# Shaping a nanobody against a Legionella NifU domain

Our target is the NIF system FeS cluster assembly NifU N-terminal domain-containing protein from Legionella, possibly just one domain of it: MIYNELVERCFFKPCHAGILDCSEPYTVHARAGYPGRSGHFDLYLQSDSGLIKKARFKAFGNPYLIAGLELLCEQVENSSLDGHPHFEHRELARRLDLPKNQQQLVFLIETGYLSAINHMKEKLGV

Our starting binder is a nanobody: QVQLQESGGGLVQPGGSLRLSCAASGTISEDSAMGWYRQAPGKERELVASIRYNGRLYYAESVEGRFTISRDNVKNTLYLQMNSLKPEDTAMYYCRDYDRGSWGQGTQVTVSS

Modelled complex:
Amino acid sequence: MIYNELVERCFFKPCHAGILDCSEPYTVHARAGYPGRSGHFDLYLQSDSGLIKKARFKAFGNPYLIAGLELLCEQVENSSLDGHPHFEHRELARRLDLPKNQQQLVFLIETGYLSAINHMKEKLGV
Amino acid sequence: QVQLQESGGGLVQPGGSLRLSCAASGTISEDSAMGWYRQAPGKERELVASIRYNGRLYYAESVEGRFTISRDNVKNTLYLQMNSLKPEDTAMYYCRDYDRGSWGQGTQVTVSS
């Protein structure tokens, strides 16, 4: 399977792979997926003054999952928590050029994203 | 430009082992992202294992625990140690240097009695 240039860049040279220390202020964590299926991951968000300042992920999955999480993190960093980006599953699937048997990955990523956003809003009381 | 040459393929019985080598004709960075792909008859080429930027390893689920990717930066050579080989591992194996976009010509691995 030959990946497009975007998937290859994000998979081979991700800028947002890693974890955050959840004992730090305004730092949250969400987990999605199951081992041995379409993959699983942890997503971390840290906010400061209403902005999502850091987003990091740790994933177990194929290059599409890793690239999708990298792109998500690129999009949400430095965005406003109140106006955080809506998850655009069709656009993400198009950018990754997802095969038909991989389409479920966008829903998996969405699950983790919404969970992390909800955890952050609860922590901030918004 | 970097040219890549794979070697080490061959015919092996199920359960056997092979070690593939990928020699680069030019200098490669210690941080170069490289990987092994394979293409079985009638199937699309698939990523089998890689060393990504910052040294992070990846293995396809079908080979995890049986294959080991490694790199010798002094020799400019990428390796794939393949153990416990199965008939479904039969394929043409290709080396790729992601940073330069280079592919090798491939080395055939055939697992059969």

Now, the site. The target presents Glu8, Arg9, Phe11 and Phe12 on a helix, followed by Lys13, Pro14 and Ala17 in a loop. Its Gly61, Pro63 and first two residues also belong to this surface.

Every structure here comes from a model, and every effect on binding is a prediction, with nothing measured. Residues are numbered sequentially along each chain, without an antibody numbering scheme. We compare each variant with the baseline, meaning the best design so far.

## A33Y, Y58H and R96K

We begin with a change in each binding loop. Ala33 in CDR1 rests on target Phe12, Tyr58 in CDR2 lies against target Phe11 and Pro63, and Arg96 in CDR3 forms a salt bridge with target Glu8.

Benchmarked against the baseline, this variant ranks far lower for predicted binding. It has no reliable pose. Tyrosine might crowd target Phe12, but we cannot separate that from the other changes.

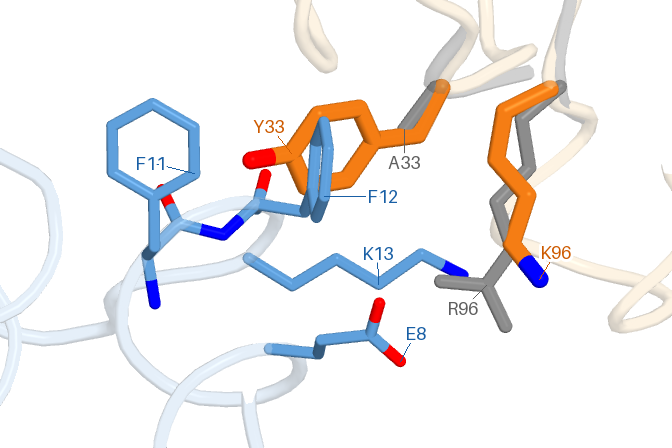
A33Y and R96K laid onto the baseline's pose near target Glu8 and Phe12, with old side chains gray, new ones orange and target residues blue. Here and below, any dashes link polar atoms that lie close in one sampled model; the text follows the consensus of the predictions, so the two can differ.

## Y53S

Tyr53, in CDR2, leans on target Lys13 and makes a backbone-to-backbone hydrogen bond with target Phe12.

The computed verdict on Y53S is greatly improved binding, and this becomes our baseline. Serine keeps those contacts and adds a side-chain hydrogen bond to the backbone of target Phe12, although the binder's Arg52 loses its bond to the backbone of target Phe11. A short hydroxyl side chain probably suits this close approach better than a bulky ring.

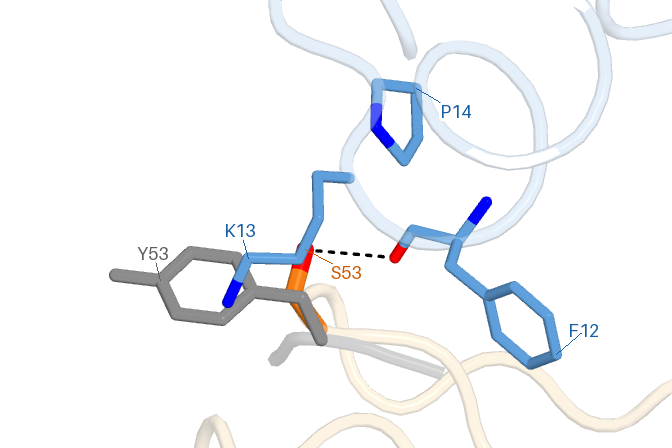
Y53S beside target Phe12, Lys13 and Pro14.

## D99A

Over in CDR3, Asp99 forms a salt bridge with target Lys13.

Predicted affinity after D99A drops sharply, and the model finds no convincing pose. Alanine removes the carboxylate, and because nothing else changes, we can reasonably infer that the charge pair helps anchor the nanobody.

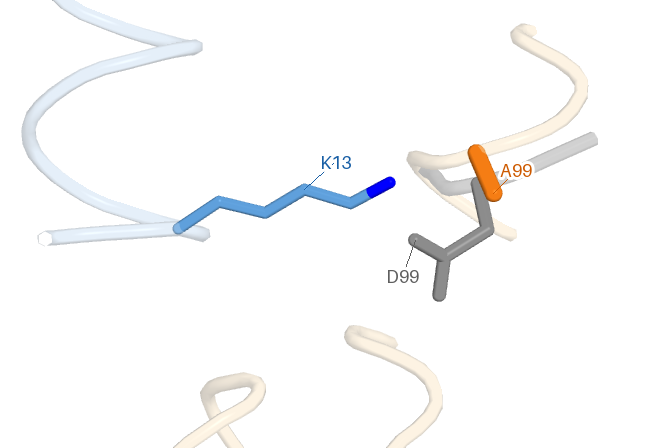
D99A with target Lys13.

## S53I, R56K and D99Q

Ser53 bonds to the backbone of target Phe12 and touches target Lys13, which also pairs with our Asp99. Arg56, in CDR2, only grazes target Lys58.

Scoring these changes suggests much poorer binding, with the nanobody's placement uncertain. Isoleucine has no hydroxyl and glutamine has no charge, so either loss could contribute.

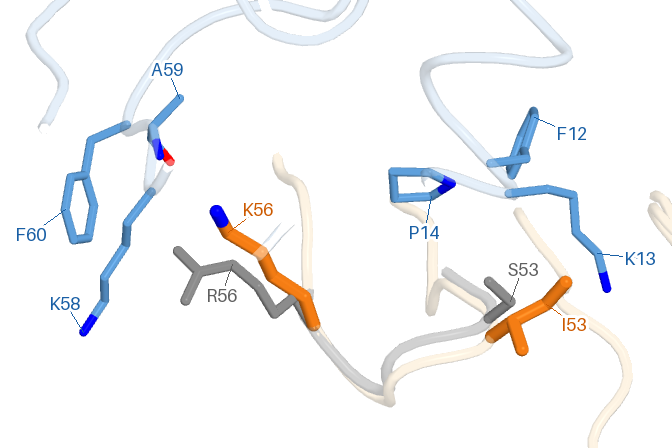
S53I and R56K laid onto the baseline's pose near target Phe12, Lys13 and Lys58.

## A33P and R52N

Ala33 sits against target Phe12, while Arg52, in CDR2, stretches across target Phe11 and Phe12.

Against the baseline, this variant ranks higher for predicted binding, so we carry both changes forward. Pro33 touches target Lys13 as well as Phe12, and Asn52 keeps only the contact with target Phe12. Proline may offer a little more nonpolar surface, and removing arginine may ease repulsion near target Lys13. Neither change is tested alone, so neither gets the credit.

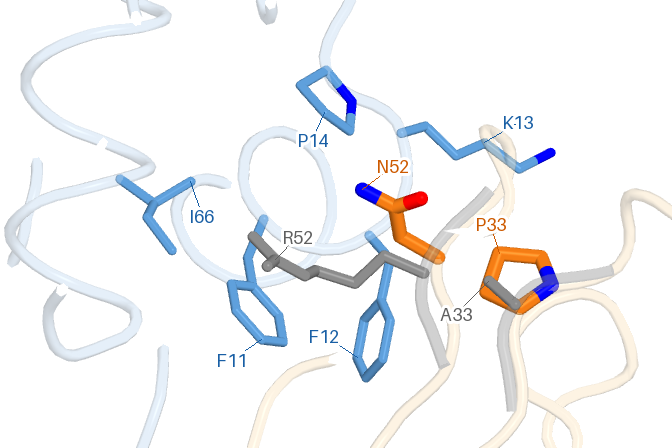
R52N and A33P around target Phe11, Phe12 and Lys13.

## R56Y and Y58H

In this baseline, Arg56 lies close to another positive charge, target Lys58. Our Tyr58 still covers target Phe11 and Pro63.

The model's verdict on the pair is reduced binding. Tyr56 finds no lasting contact, while His58 keeps both of the old partners and adds a hydrogen bond to the backbone of target Gly61. That looks attractive on paper, and the contacts do not explain the decline.

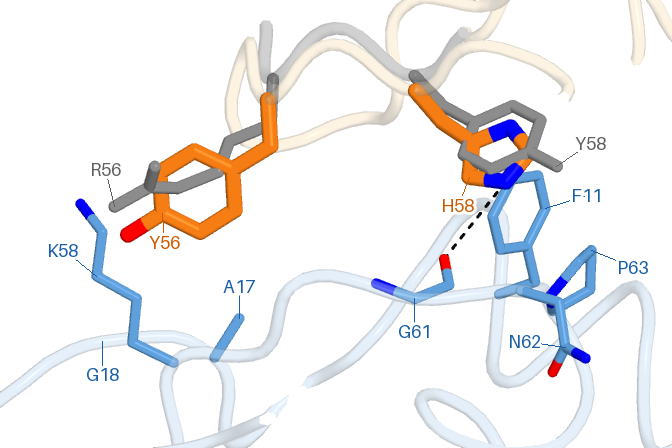
Y58H and R56Y near target Phe11, Lys58, Gly61 and Pro63.

## P33F and Y58H

Pro33 nestles against target Phe12 and Lys13, and Tyr58 against target Phe11 and Pro63.

Modelled affinity after these changes is much reduced, and no dependable pose emerges. His58 allowed a pose in the previous variant, so we might suspect that phenylalanine is too large for position 33, though this pair cannot prove it.

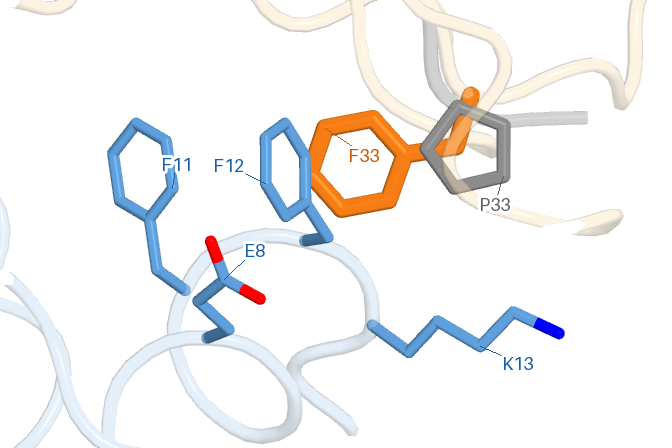
P33F laid onto the baseline's pose near target Phe12 and Lys13.

## Y98M and D99N

Tyr98, in CDR3, contacts target Glu8, Phe12 and Lys13 and hydrogen-bonds to the backbone of target Arg9. Next door, Asp99 pairs with target Lys13.

Scoring this variant suggests far weaker binding, and the model cannot place it with confidence. Methionine lacks the ring and hydroxyl, while asparagine keeps aspartate's shape without its charge. Both losses plausibly matter.

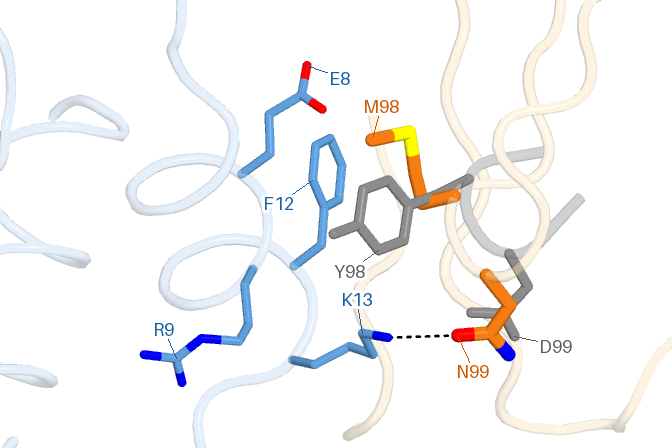
Y98M and D99N facing target Glu8, Arg9, Phe12 and Lys13.

## Y58N

Here we change only Tyr58, whose ring spans target Phe11 and Pro63.

Compared with the baseline, Y58N ranks far lower for predicted binding. Asn58 still touches target Phe11 but gives up target Pro63. Our Ser50 gains contact with target Phe11, and our Asn52 with target Pro14. In this setting, those gains apparently fail to repay the loss of the ring.

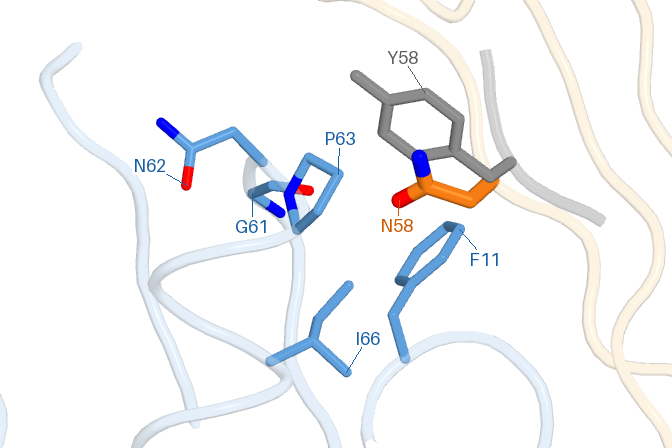
Y58N near target Phe11, Gly61 and Pro63.

## N52Q and S53E

Asn52 rests on target Phe12. Its neighbor Ser53 bonds to that residue's backbone and touches target Lys13.

The predicted verdict is greatly reduced binding. Yet Gln52 gains contact with target Phe11, including a hydrogen bond to its backbone, and Glu53 gains a salt bridge with target Lys13. What disappears is serine's side-chain bond to target Phe12. That loss, or the strain of fitting longer side chains, may outweigh the additions.

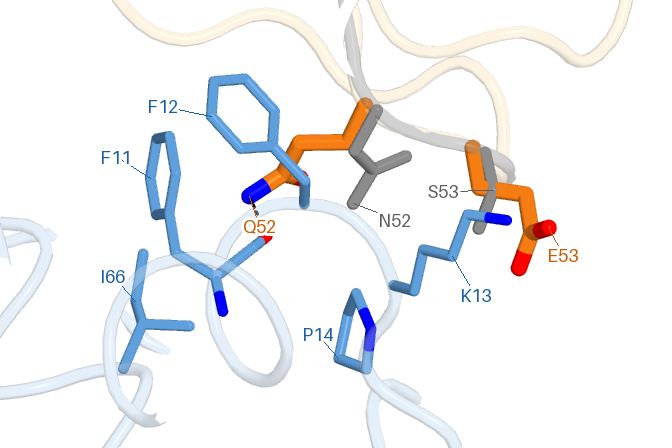
S53E and N52Q beside target Phe11, Phe12 and Lys13.

## S50L, Y58H and D99Q

Ser50, in CDR2, touches target Phe12. Tyr58 meets target Phe11 and Pro63, and Asp99 pairs with target Lys13.

Computed affinity after these changes falls steeply, leaving no trustworthy pose. Losing the Asp99 charge could be enough, so we learn little about leucine at position 50.

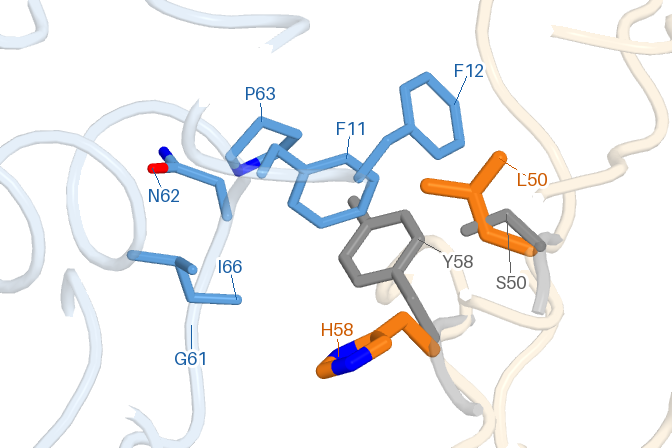
Y58H and S50L laid onto the baseline's pose near target Phe11, Phe12 and Pro63.

## S29P, R56E and Y58N

Ser29, in CDR1, has no stable contact with the target. Arg56 sits near the like charge of target Lys58, and Tyr58 lies on target Phe11 and Pro63.

Scoring the combination suggests better binding, and it becomes the baseline. Pro29 makes no steady contact either, and Glu56 brushes target Pro14 and Ala17. Asn58 touches target Phe11 and now hydrogen-bonds to the backbone of target Gly61. Meanwhile, our Ser50 trades target Phe12 for Phe11, and our Asn52 reaches target Pro14.

Remember that Y58N alone fared far worse and lacked that hydrogen bond. Its effect seems to depend on its company. Perhaps relieving charge repulsion lets CDR2 settle, or proline stiffens CDR1, but we cannot tell which.

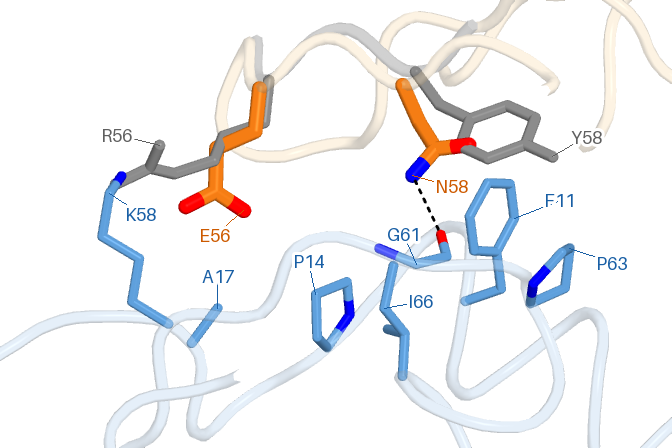
Y58N and R56E near target Phe11, Pro14, Ala17, Lys58 and Gly61.

## N52Q, R96Y and Y98S

Asn52 now touches target Phe12 and Pro14. Arg96 pairs with target Glu8, and Tyr98 reaches target Glu8, Arg9, Phe12 and Lys13.

Set against the baseline, this variant ranks much lower for predicted binding. The pose shifts, and all three new residues touch target Phe12. Gln52 bonds to the backbone of target Phe11 but leaves Pro14, and our Asn54 loses its hydrogen bond to that proline's backbone. Tyr96 offers target Glu8 a hydrogen bond in place of the salt bridge, and Ser98 loses tyrosine's other partners. A weakened CDR3 grip is a likely contributor.

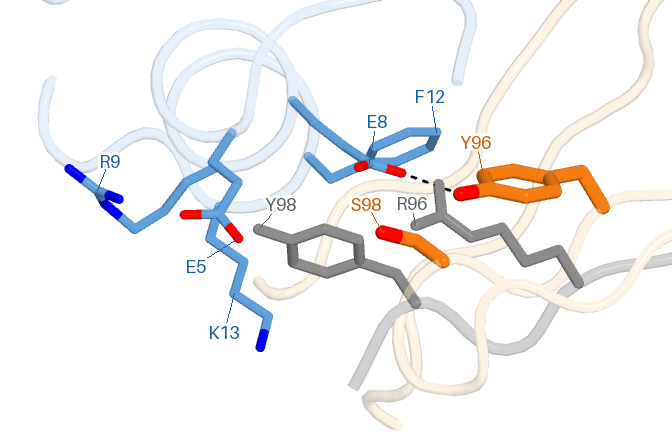
Y98S and R96Y near target Glu8, Arg9, Phe12 and Lys13.

## E56R and Y98L

Glu56 lightly touches target Pro14 and Ala17, while Tyr98 lies across target Glu8, Phe12 and Lys13 and bonds to the backbone of target Arg9.

The computed verdict is much weaker binding, with no settled pose. Earlier baselines bound in the model with Arg56, so suspicion leans toward leucine, which can supply neither a flat ring nor a side-chain hydrogen bond. Still, the changes come together.

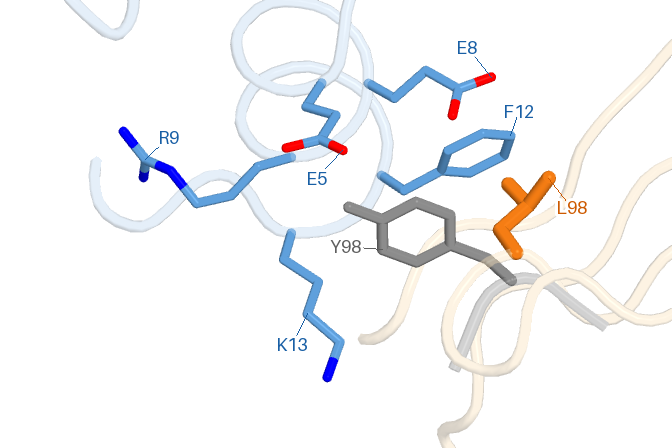
Y98L laid onto the baseline's pose near target Glu8, Arg9, Phe12 and Lys13.

## E56I

This time we change Glu56 alone, with its glancing contacts to target Pro14 and Ala17.

Predicted affinity after E56I is reduced. Isoleucine just skims target Ala17. With so little to bury, this edge position may prefer a polar residue, and a negative charge may suit the neighborhood of target Lys58, although we see no salt bridge.

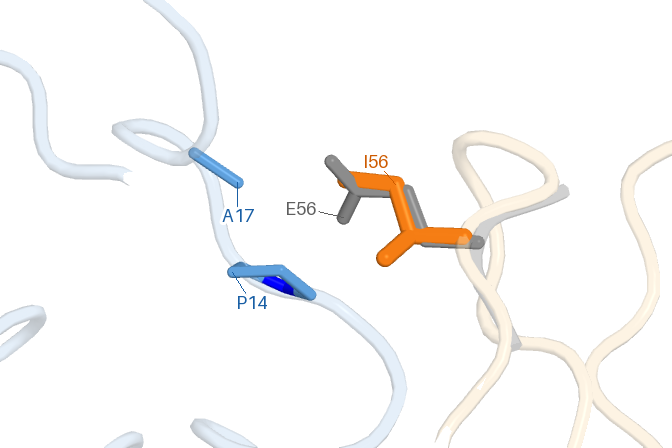
E56I beside target Pro14 and Ala17.

## P33L, S50D and D99E

Pro33 contacts target Phe12 and Lys13, Ser50 touches target Phe11, and Asp99 pairs with target Lys13.

Scoring these changes suggests far poorer binding, and the pose is unresolved. Leucine adds bulk, aspartate puts a charge beside an aromatic ring, and glutamate keeps the charge at position 99 but lengthens its reach. Any of these could disturb the fit.

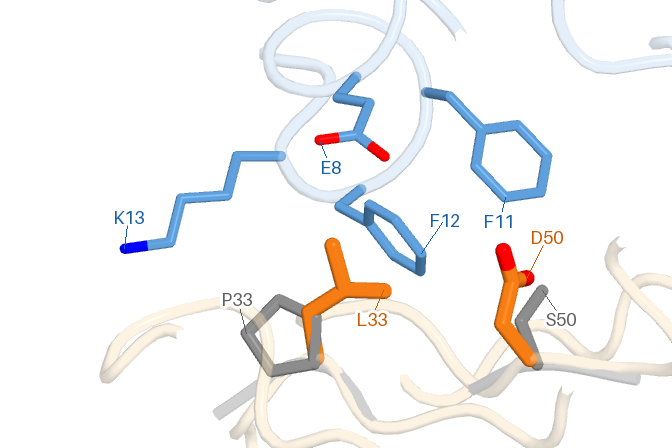
P33L and S50D laid onto the baseline's pose near target Phe11, Phe12 and Lys13.

## The resulting design

Our best design overall carries S29P, A33P, R52N, Y53S, R56E and Y58N: QVQLQESGGGLVQPGGSLRLSCAASGTIPEDSPMGWYRQAPGKERELVASINSNGELNYAESVEGRFTISRDNVKNTLYLQMNSLKPEDTAMYYCRDYDRGSWGQGTQVTVSS

It ranks far above the starting nanobody for predicted binding, and the model is confident about its interface.

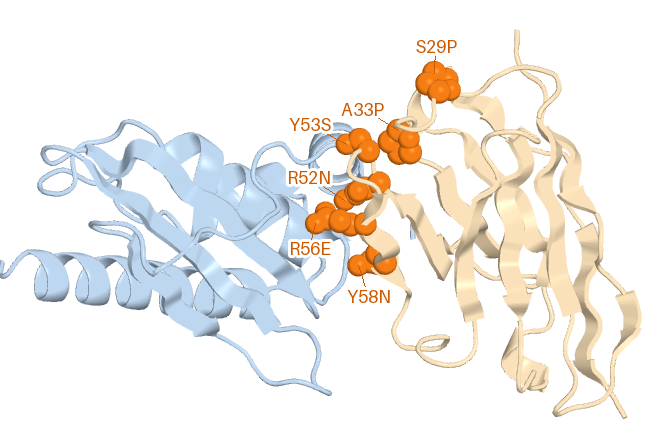
The whole final complex, with the target pale blue, the binder pale orange and side chains that differ from the start as orange spheres.

## What this target wants

The predictions favor a binder that surrounds target Phe11 and Phe12 and answers the charges on either side. In CDR3, that means Asp99 for target Lys13, Arg96 for target Glu8, and Tyr98 for its ring and its bond to the backbone of target Arg9. Only Asp99 is tested alone, so its case is the firmest. From the framework, Leu47 covers target Phe11 and Arg45 makes a backbone bond with target Met1.

In CDR1 and CDR2, the predictions favor compact side chains: Pro33, Ser50, Asn52 and especially Ser53, with Ser53 and Asn54 bonding to the target's backbone. Glutamate is preferred to isoleucine at position 56. Asparagine at position 58 is favored only in combination with Pro29 and Glu56; without them, tyrosine does much better.

They argue against removing the charge at position 99 and, less directly, against replacing Tyr98 or adding bulk at positions 33, 50, 52 and 53. Be wary, too, of chasing extra contacts, since several variants gain a hydrogen bond or salt bridge and are still predicted to bind less well.